# A nanobody against an archaeal translation initiation factor 1A

The starting design was a 126-residue nanobody modelled against translation initiation factor 1A from Candidatus Parvarchaeota, with all three CDR loops resting on the target's strands. The structures were predicted, and every binding outcome was computed from their interfaces rather than measured. Numbering runs sequentially along each chain, without an antibody scheme.

Target: MTEVPMFRFPRNGEMLGYVTQMLGFGRMYVKCTDDKIRLCQVKGSFSRYLWINEGDIVLVKPWEIEHDKKADVLYKYRKNEWDSLRAKGYLKDNLLNGN

Starting nanobody: QVQLVESGGGLVQAGGSLRLSCAVSGRTSNTFGTGWFRQAPGKEREFVATIDWIGGFTLYADSVKGRFTISRDTAKNMVFLQMNSLKIEDTALYYCAVSNIQNLRKGRNPSAMDYWGQGTQVTVSS

Predicted complex (target, then binder):
């Protein structure tokens, strides 16, 4: 079920991250808001619809196993969504200043 | 602070092999990539190979692909460069270097390195 153009907020266990490097085949390194760099991949069928580049802000969910090192990418924020993330306290300048 | 010590250089005949080692002490959570660079007399320092400490992804200069292999031992804080099928043009001072830049492609530029080793000489004779 597709929602109306809906702003996707982080839920429990999810966090924002900054894509530092694309690795090909839906994989990337992401600097996350907990200051950890994770090897991330796009989850499931979303890989066909997510065009992710370095510098994008993404929503990730760390894996249960290797929680500090790996995560799935769940959503990519468009630039017009970044102000809403800042206003709600999800996106802080230190994430962007790290790269 | 990060310190780098290279070893394994020497004199070898063309077609031979050498294995370089880099001991990387003082790594922090900011330490992302460790790579090898080389400088021949009269030339600029150039990228050879790099590997990250996160997922073990690697990049190579085109001139060494298929002949050189970079690897790491995370438990021992070591990075290695296996050099096979050596050519006279591989003769250079080889440096180990660390970058905190969280992108291996950007870490191919010598100006992006945060720490350098002293270098180890590789000389390939005919």
């Amino acid at each position: 079920m597709t929602e109306v153009p809906m702003f996707r907020f982080p839920r429990n266990g999810e966090m924002l991250g900054y894509v530092t490097q694309m690795l090909g085949f839906g994989r990337m390194y992401v600097k996350c808001t907990d200051d950890k760099i994770r090897l991330c991949q796009v989850k499931g069928s979303f890989s066909r619809y997510l065009w992710i580049n370095e510098g994008d802000i993404v929503l990730v969910k760390p894996w249960e196993i290797e929680h500090d090192k790996k995560a799935d990418v769940l959503y990519k924020y468009r630039k017009n969504e970044w102000d809403s993330l800042r206003a709600k306290g999800y996106l802080k300048d230190n994430l962007l200043n790290g790269n | 602070q990060v310190q780098l010590v290279e070893s394994g250089g020497g004199l070898v005949q063309a077609g031979g092999s050498l294995r370089l080692s880099c001991a990387v002490s003082g790594r922090t959570s900011n330490t992302f990539g460790t790579g090898w660079f080389r400088q021949a007399p009269g030339k600029e320092r150039e990228f050879v190979a790099t590997i990250d400490w996160i997922g073990g992804f690697t990049l190579y200069a085109d001139s060494v692909k298929g002949r050189f292999t970079i690897s790491r031992d995370t438990a021992k804080n070591m990075v290695f460069l296996q050099m096979n099928s050596l050519k006279i043009e591989d003769t250079a001072l080889y440096y180990c270097a660390v970058s905190n830049i969280q992108n291996l492609r950007k870490g191919r530029n010598p100006s992006a390195m945060d720490y350098w080793g002293q270098g180890t000489q590789v000389t390939v004779s005919s």

Target Y29 was the hub. Binder F32, D52, I54 and F57 surrounded it, and D52 and the G55 backbone hydrogen-bonded to it. In CDR3, binder Q102, N103 and L104 made hydrogen bonds along target T20 and Q21, while binder R105 formed a salt bridge with target E54. Each step applied script-chosen swaps to the best nanobody so far, the parent.

## Step 1: Position 32

Swapping F to L at position 32 was predicted to weaken binding. The CDR1 phenylalanine had lain against target Y29 and I37, and the variant could not be placed reliably. In this setting, the smaller leucine may have filled that space less well.

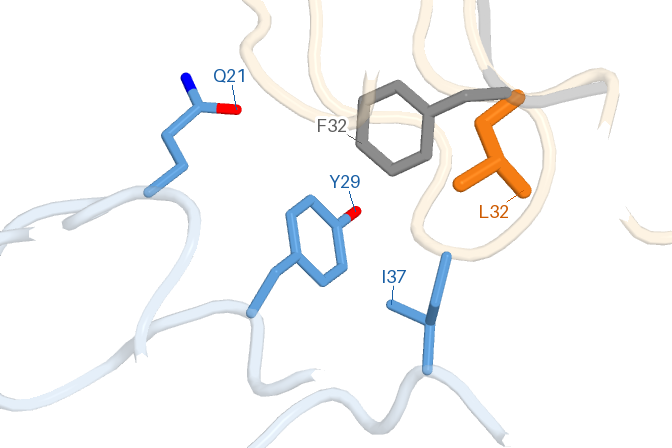
F to L at position 32, overlaid on the parent's pose, with the old side chain gray, the new one orange and target Q21, Y29 and I37 blue. In every panel, a dashed line is a polar contact in that particular model; only those that persist from model to model count as bonds in the text.

## Step 2: Position 54

I to F at position 54 gave a poorer predicted binder. The CDR2 isoleucine had leaned on target Y29, where a rigid ring may have been too bulky, though no dependable pose emerged to show it.

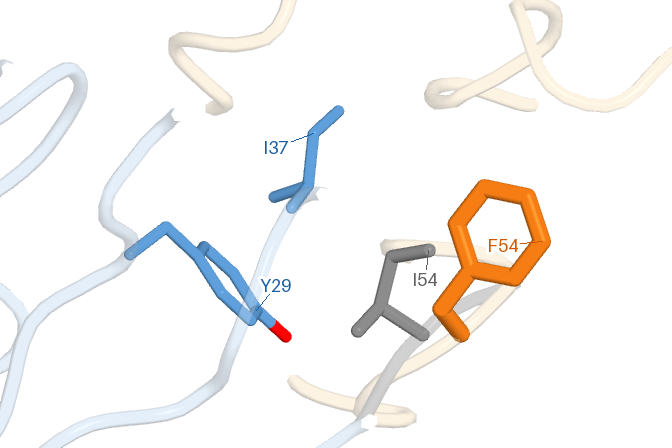
I to F at position 54, overlaid on the parent's pose near target Y29 and I37.

## Step 3: Positions 29, 57 and 102

With S to D at position 29, F to Y at position 57 and Q to H at position 102, the modelled interaction got stronger. Binder position 29 had no persistent contact before or after, and Y57 covered target L23, Y29 and L39 just as phenylalanine had.

Binder H102 kept the backbone hydrogen bond to target T20 and the packing against T20 and I37. It lost glutamine's hydrogen bond to target N99 but reached target K31. A flat, polar ring plausibly suited this partly greasy, partly polar patch, although no swap was isolated. All three were carried forward.

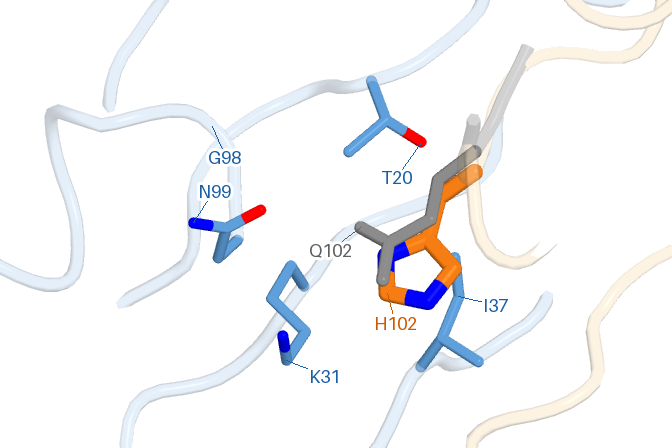
Q to H at position 102, with target T20, K31, I37 and N99.

## Step 4: Positions 33 and 105

G to A at position 33 and R to K at position 105 together made a better predicted binder, which became the parent. Neither residue at binder position 33 engaged the target steadily. Binder R105 had already lost its salt bridge and only grazed target Q21, as did the lysine. The contacts did not explain the gain.

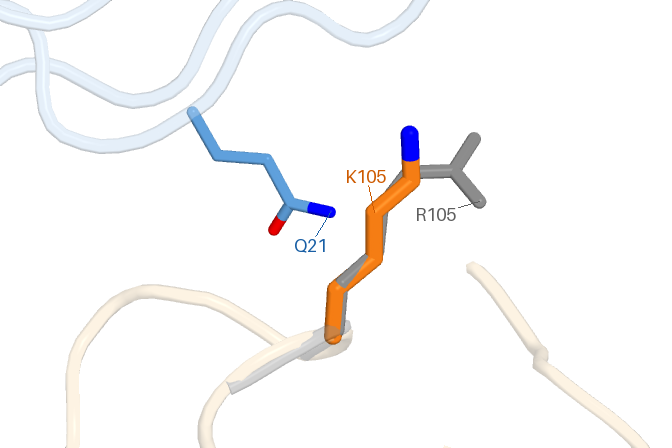
R to K at position 105, beside target Q21.

## Step 5: Position 102

H to F at position 102 weakened the modelled interaction. Phenylalanine kept the backbone hydrogen bond to target T20 and still met target T20, K31 and I37. With the same neighbours, the difference may have lain in histidine's polarity or smaller ring.

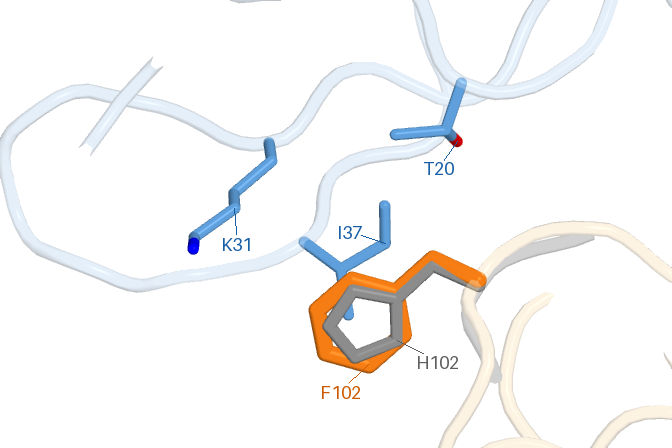
H to F at position 102, with target T20, K31 and I37.

## Step 6: Positions 30, 57 and 102

Combining N to S at position 30, Y to F at position 57 and H to F at position 102 was predicted to weaken binding greatly. In the parent, binder N30 only brushed target D35, but Y57 now hydrogen-bonded to target R27. Removing the tyrosine hydroxyl may have compounded the cost of losing H102, though the variant's placement was uncertain.

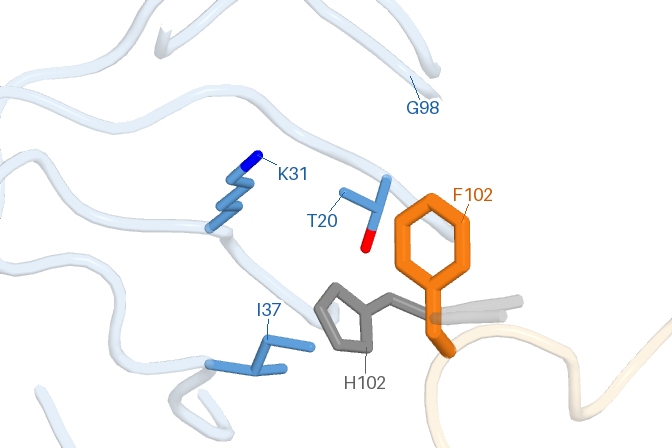
H to F at position 102, with target T20, K31, I37 and G98.

## Step 7: Position 55

G to D at position 55 produced a far poorer predicted binder. The glycine backbone had hydrogen-bonded to target Y29, and the variant found no convincing pose. Aspartate may have strained the CDR2 turn or brought charge too near the target's leucines.

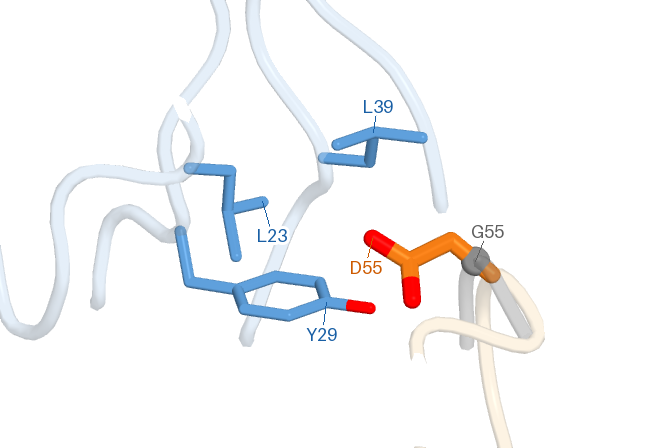
G to D at position 55, overlaid on the parent's pose near target L23, Y29 and L39.

## Step 8: Positions 32, 57 and 104

After F to Y at position 32, Y to M at position 57 and L to D at position 104, the modelled interaction was much weaker. Binder F32 and Y57 had flanked target Y29, and the L104 backbone had bonded to target Q21. Added polarity or the lost ring at binder position 57 could have mattered, but there was no trustworthy pose to inspect.

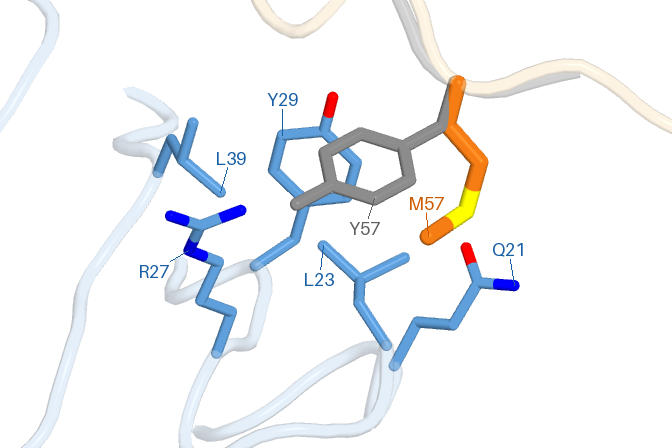
Y to M at position 57, overlaid on the parent's pose near target L23, R27, Y29 and L39.

## Step 9: Position 102

H to V at position 102 was predicted to weaken binding sharply. Valine preserved the backbone hydrogen bond and the contacts with target T20 and I37, but fell short of target K31. Taken with the phenylalanine result, this suggested that both reach and polarity counted here.

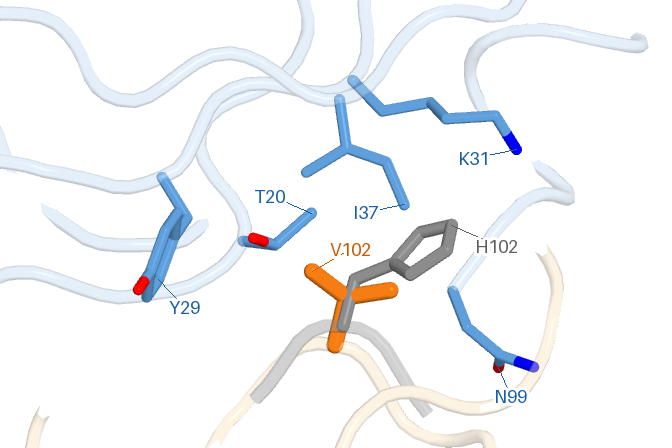
H to V at position 102, with target T20, K31 and I37.

## Step 10: Positions 52, 57 and 104

D to K at position 52, Y to N at position 57 and L to I at position 104 made a much poorer predicted binder, with no reliable placement. Lysine replaced a short hydrogen-bond partner of target Y29, and asparagine probably could not cover target L23 and L39. Isoleucine also branched beside the backbone that had bonded to target Q21. Their shares could not be separated.

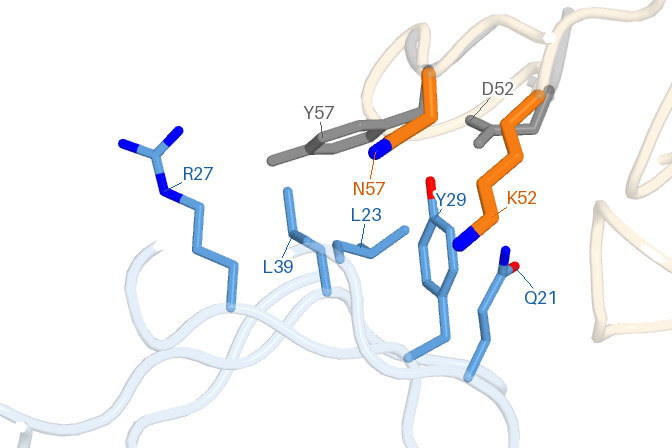
Y to N at position 57 and D to K at position 52, overlaid on the parent's pose near target L23, R27, Y29 and L39.

## Step 11: Position 52

With D to P at position 52, the modelled interaction got weaker. Proline still touched target Y29 but lost the hydrogen bond. The backbone bond to that tyrosine moved from binder G55 to I54, and binder Y57 lost contact with it, suggesting that CDR2 had shifted.

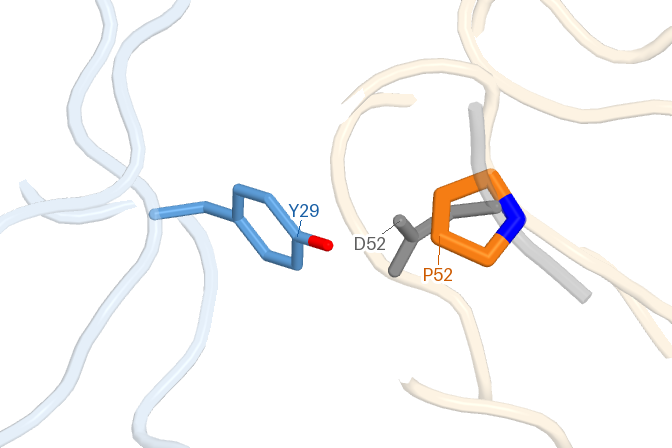
D to P at position 52, beside target Y29.

## Step 12: Position 32

F to L at position 32 was predicted to strengthen binding this time, and it was kept. Leucine held the same contacts with target Y29 and I37, but its surroundings rearranged. Binder D29 came against target K36 and made a main-chain hydrogen bond with target I37, at the price of approaching the like-charged target D68. Meanwhile, binder I54 and Y57 no longer rested on target Y29, and the G55 backbone bond was lost.

The same swap had been unfavourable in step 1, so its effect depended on the changes accumulated since. Perhaps the smaller side chain let CDR1 settle where its new aspartate could meet the target's lysines.

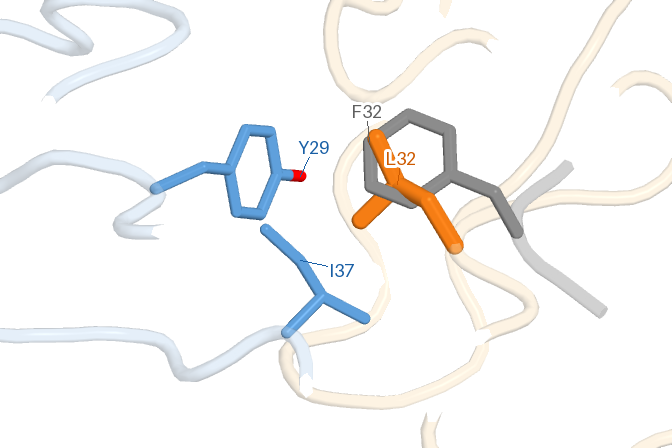
F to L at position 32, with target Y29 and I37.

## Step 13: Position 104

L to P at position 104 left a far poorer predicted binder. Leucine had touched target Y29 and hydrogen-bonded to target Q21 through its backbone. Proline has no amide hydrogen and restricts the chain, so it may have broken that bond, although the pose was too uncertain to tell.

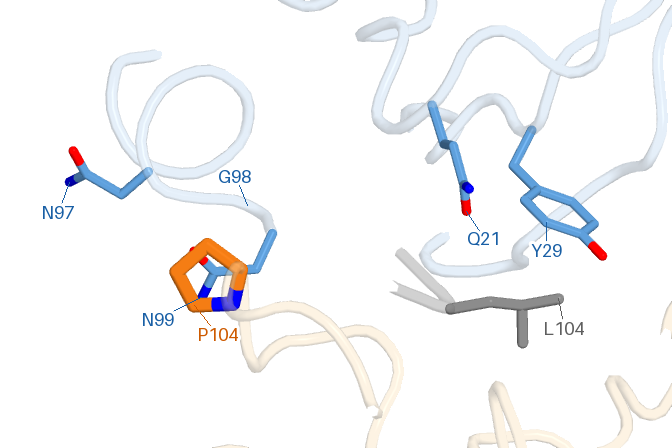
L to P at position 104, overlaid on the parent's pose near target Q21 and Y29.

## Step 14: Positions 28 and 57

T to D at position 28 with Y to Q at position 57 greatly weakened the modelled interaction and left no credible pose. Binder T28 had only skimmed target K69, whereas Y57 covered target L23 and L39. Losing that hydrophobic cover was a likely cause, but the added charge could also have contributed.

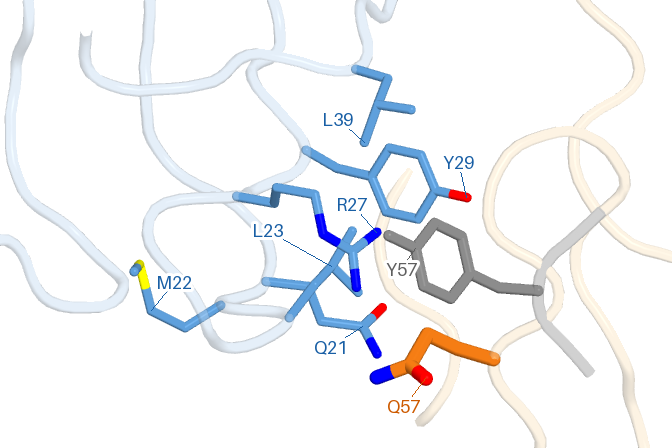
Y to Q at position 57, with target L23, R27, Y29 and L39.

## Step 15: Positions 29, 31 and 102

D to S at position 29, T to I at position 31 and H to F at position 102 were together predicted to weaken binding severely. Binder D29 had formed salt bridges with target K36 and K69, which serine could not replace, while binder T31 had scarcely met target I37. The variant had no settled placement, and losing binder H102 as well obscured what the bridges were worth.

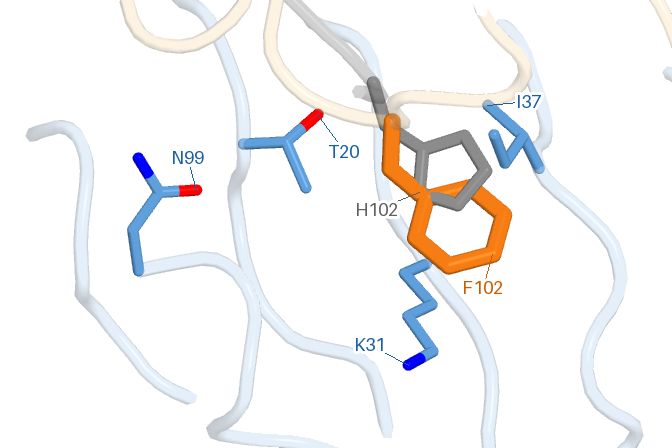
H to F at position 102, with target T20, K31, I37 and N99.

## Step 16: Position 102

On its own, H to F at position 102 gave a much poorer predicted binder that could not be positioned reliably. In this parent, histidine lay against target T20, K31, I37 and N99, with backbone hydrogen bonds to T20 and N99. That fuller fit may explain why the swap cost more than in step 5, and this swap alone could have accounted for step 15.

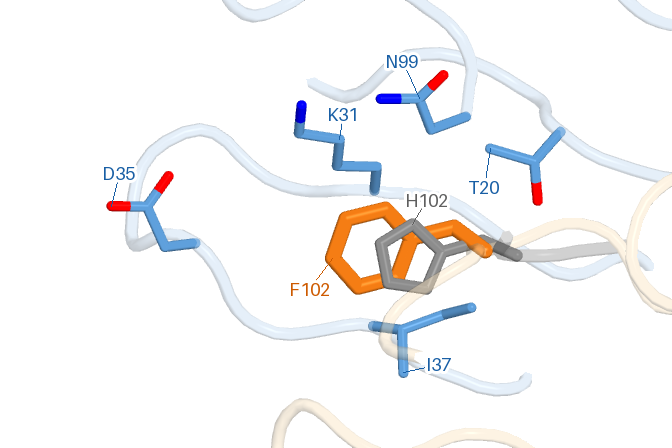
H to F at position 102, with target T20, K31, D35, I37 and N99.

## Step 17: Positions 54 and 105

With I to Y at position 54 and K to S at position 105, the modelled interaction became far weaker and the pose doubtful. Binder I54 had by now nestled among target I37, R38, L39, K69 and K70, while binder K105 hardly reached target Q21. Crowding by the ring seemed the likelier cause, though the swaps were not tried separately.

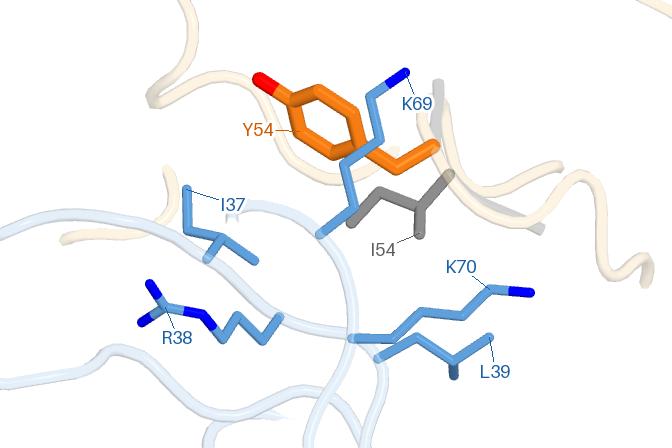
I to Y at position 54, with target I37, R38, L39, K69 and K70.

## Step 18: Positions 29 and 103

D to E at position 29 plus N to W at position 103 was predicted to weaken binding greatly, and no clear pose resulted. Binder N103 had hydrogen-bonded to the target T20 backbone and rested against target Q21, a fit that bulky tryptophan would probably disrupt. Glutamate kept the charge, but its extra length may have misaligned the bridges to target K36 and K69.

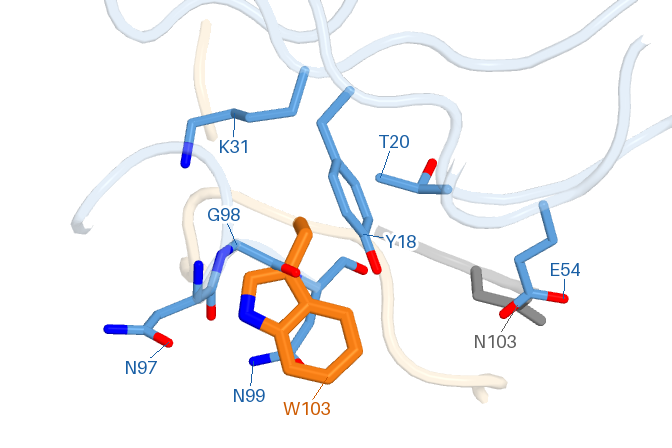
N to W at position 103, overlaid on the parent's pose near target Y18, T20, K31 and E54.

## The final design

The best design came from step 12 and was a far better predicted binder than the start, with a confidently modelled interface. It carried the new residues D29, L32, A33, Y57, H102 and K105.

Final nanobody: QVQLVESGGGLVQAGGSLRLSCAVSGRTDNTLATGWFRQAPGKEREFVATIDWIGGYTLYADSVKGRFTISRDTAKNMVFLQMNSLKIEDTALYYCAVSNIHNLKKGRNPSAMDYWGQGTQVTVSS

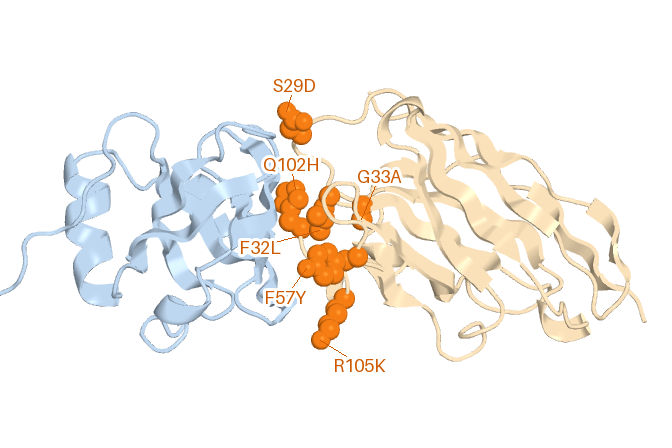
The final complex, with the target pale blue, the binder pale orange and the side chains that differ from the start as orange spheres.

## What this target wants

The predictions favored a hydrophobic centre over target L23, Y29, I37 and L39. The binder supplied it with an aromatic at position 57, isoleucine at 54 and, once the earlier swaps were in place, leucine at 32. Binder D52 added a hydrogen bond to target Y29.

In CDR3, they favored a small polar ring at position 102, with N103 and the L104 backbone bonding along target T20 and Q21. Polar pairs lined the final model's rim, although none was tested alone: binder D29 with target K36 and K69, binder N30 with target D35, and binder K106 with target E54.

Single swaps in the binder argued against phenylalanine or valine at 102, phenylalanine at 54, aspartate in place of G55, and proline at 52 or 104. Combined swaps also cautioned, less directly, against non-aromatic residues at 57 and bulk at 103.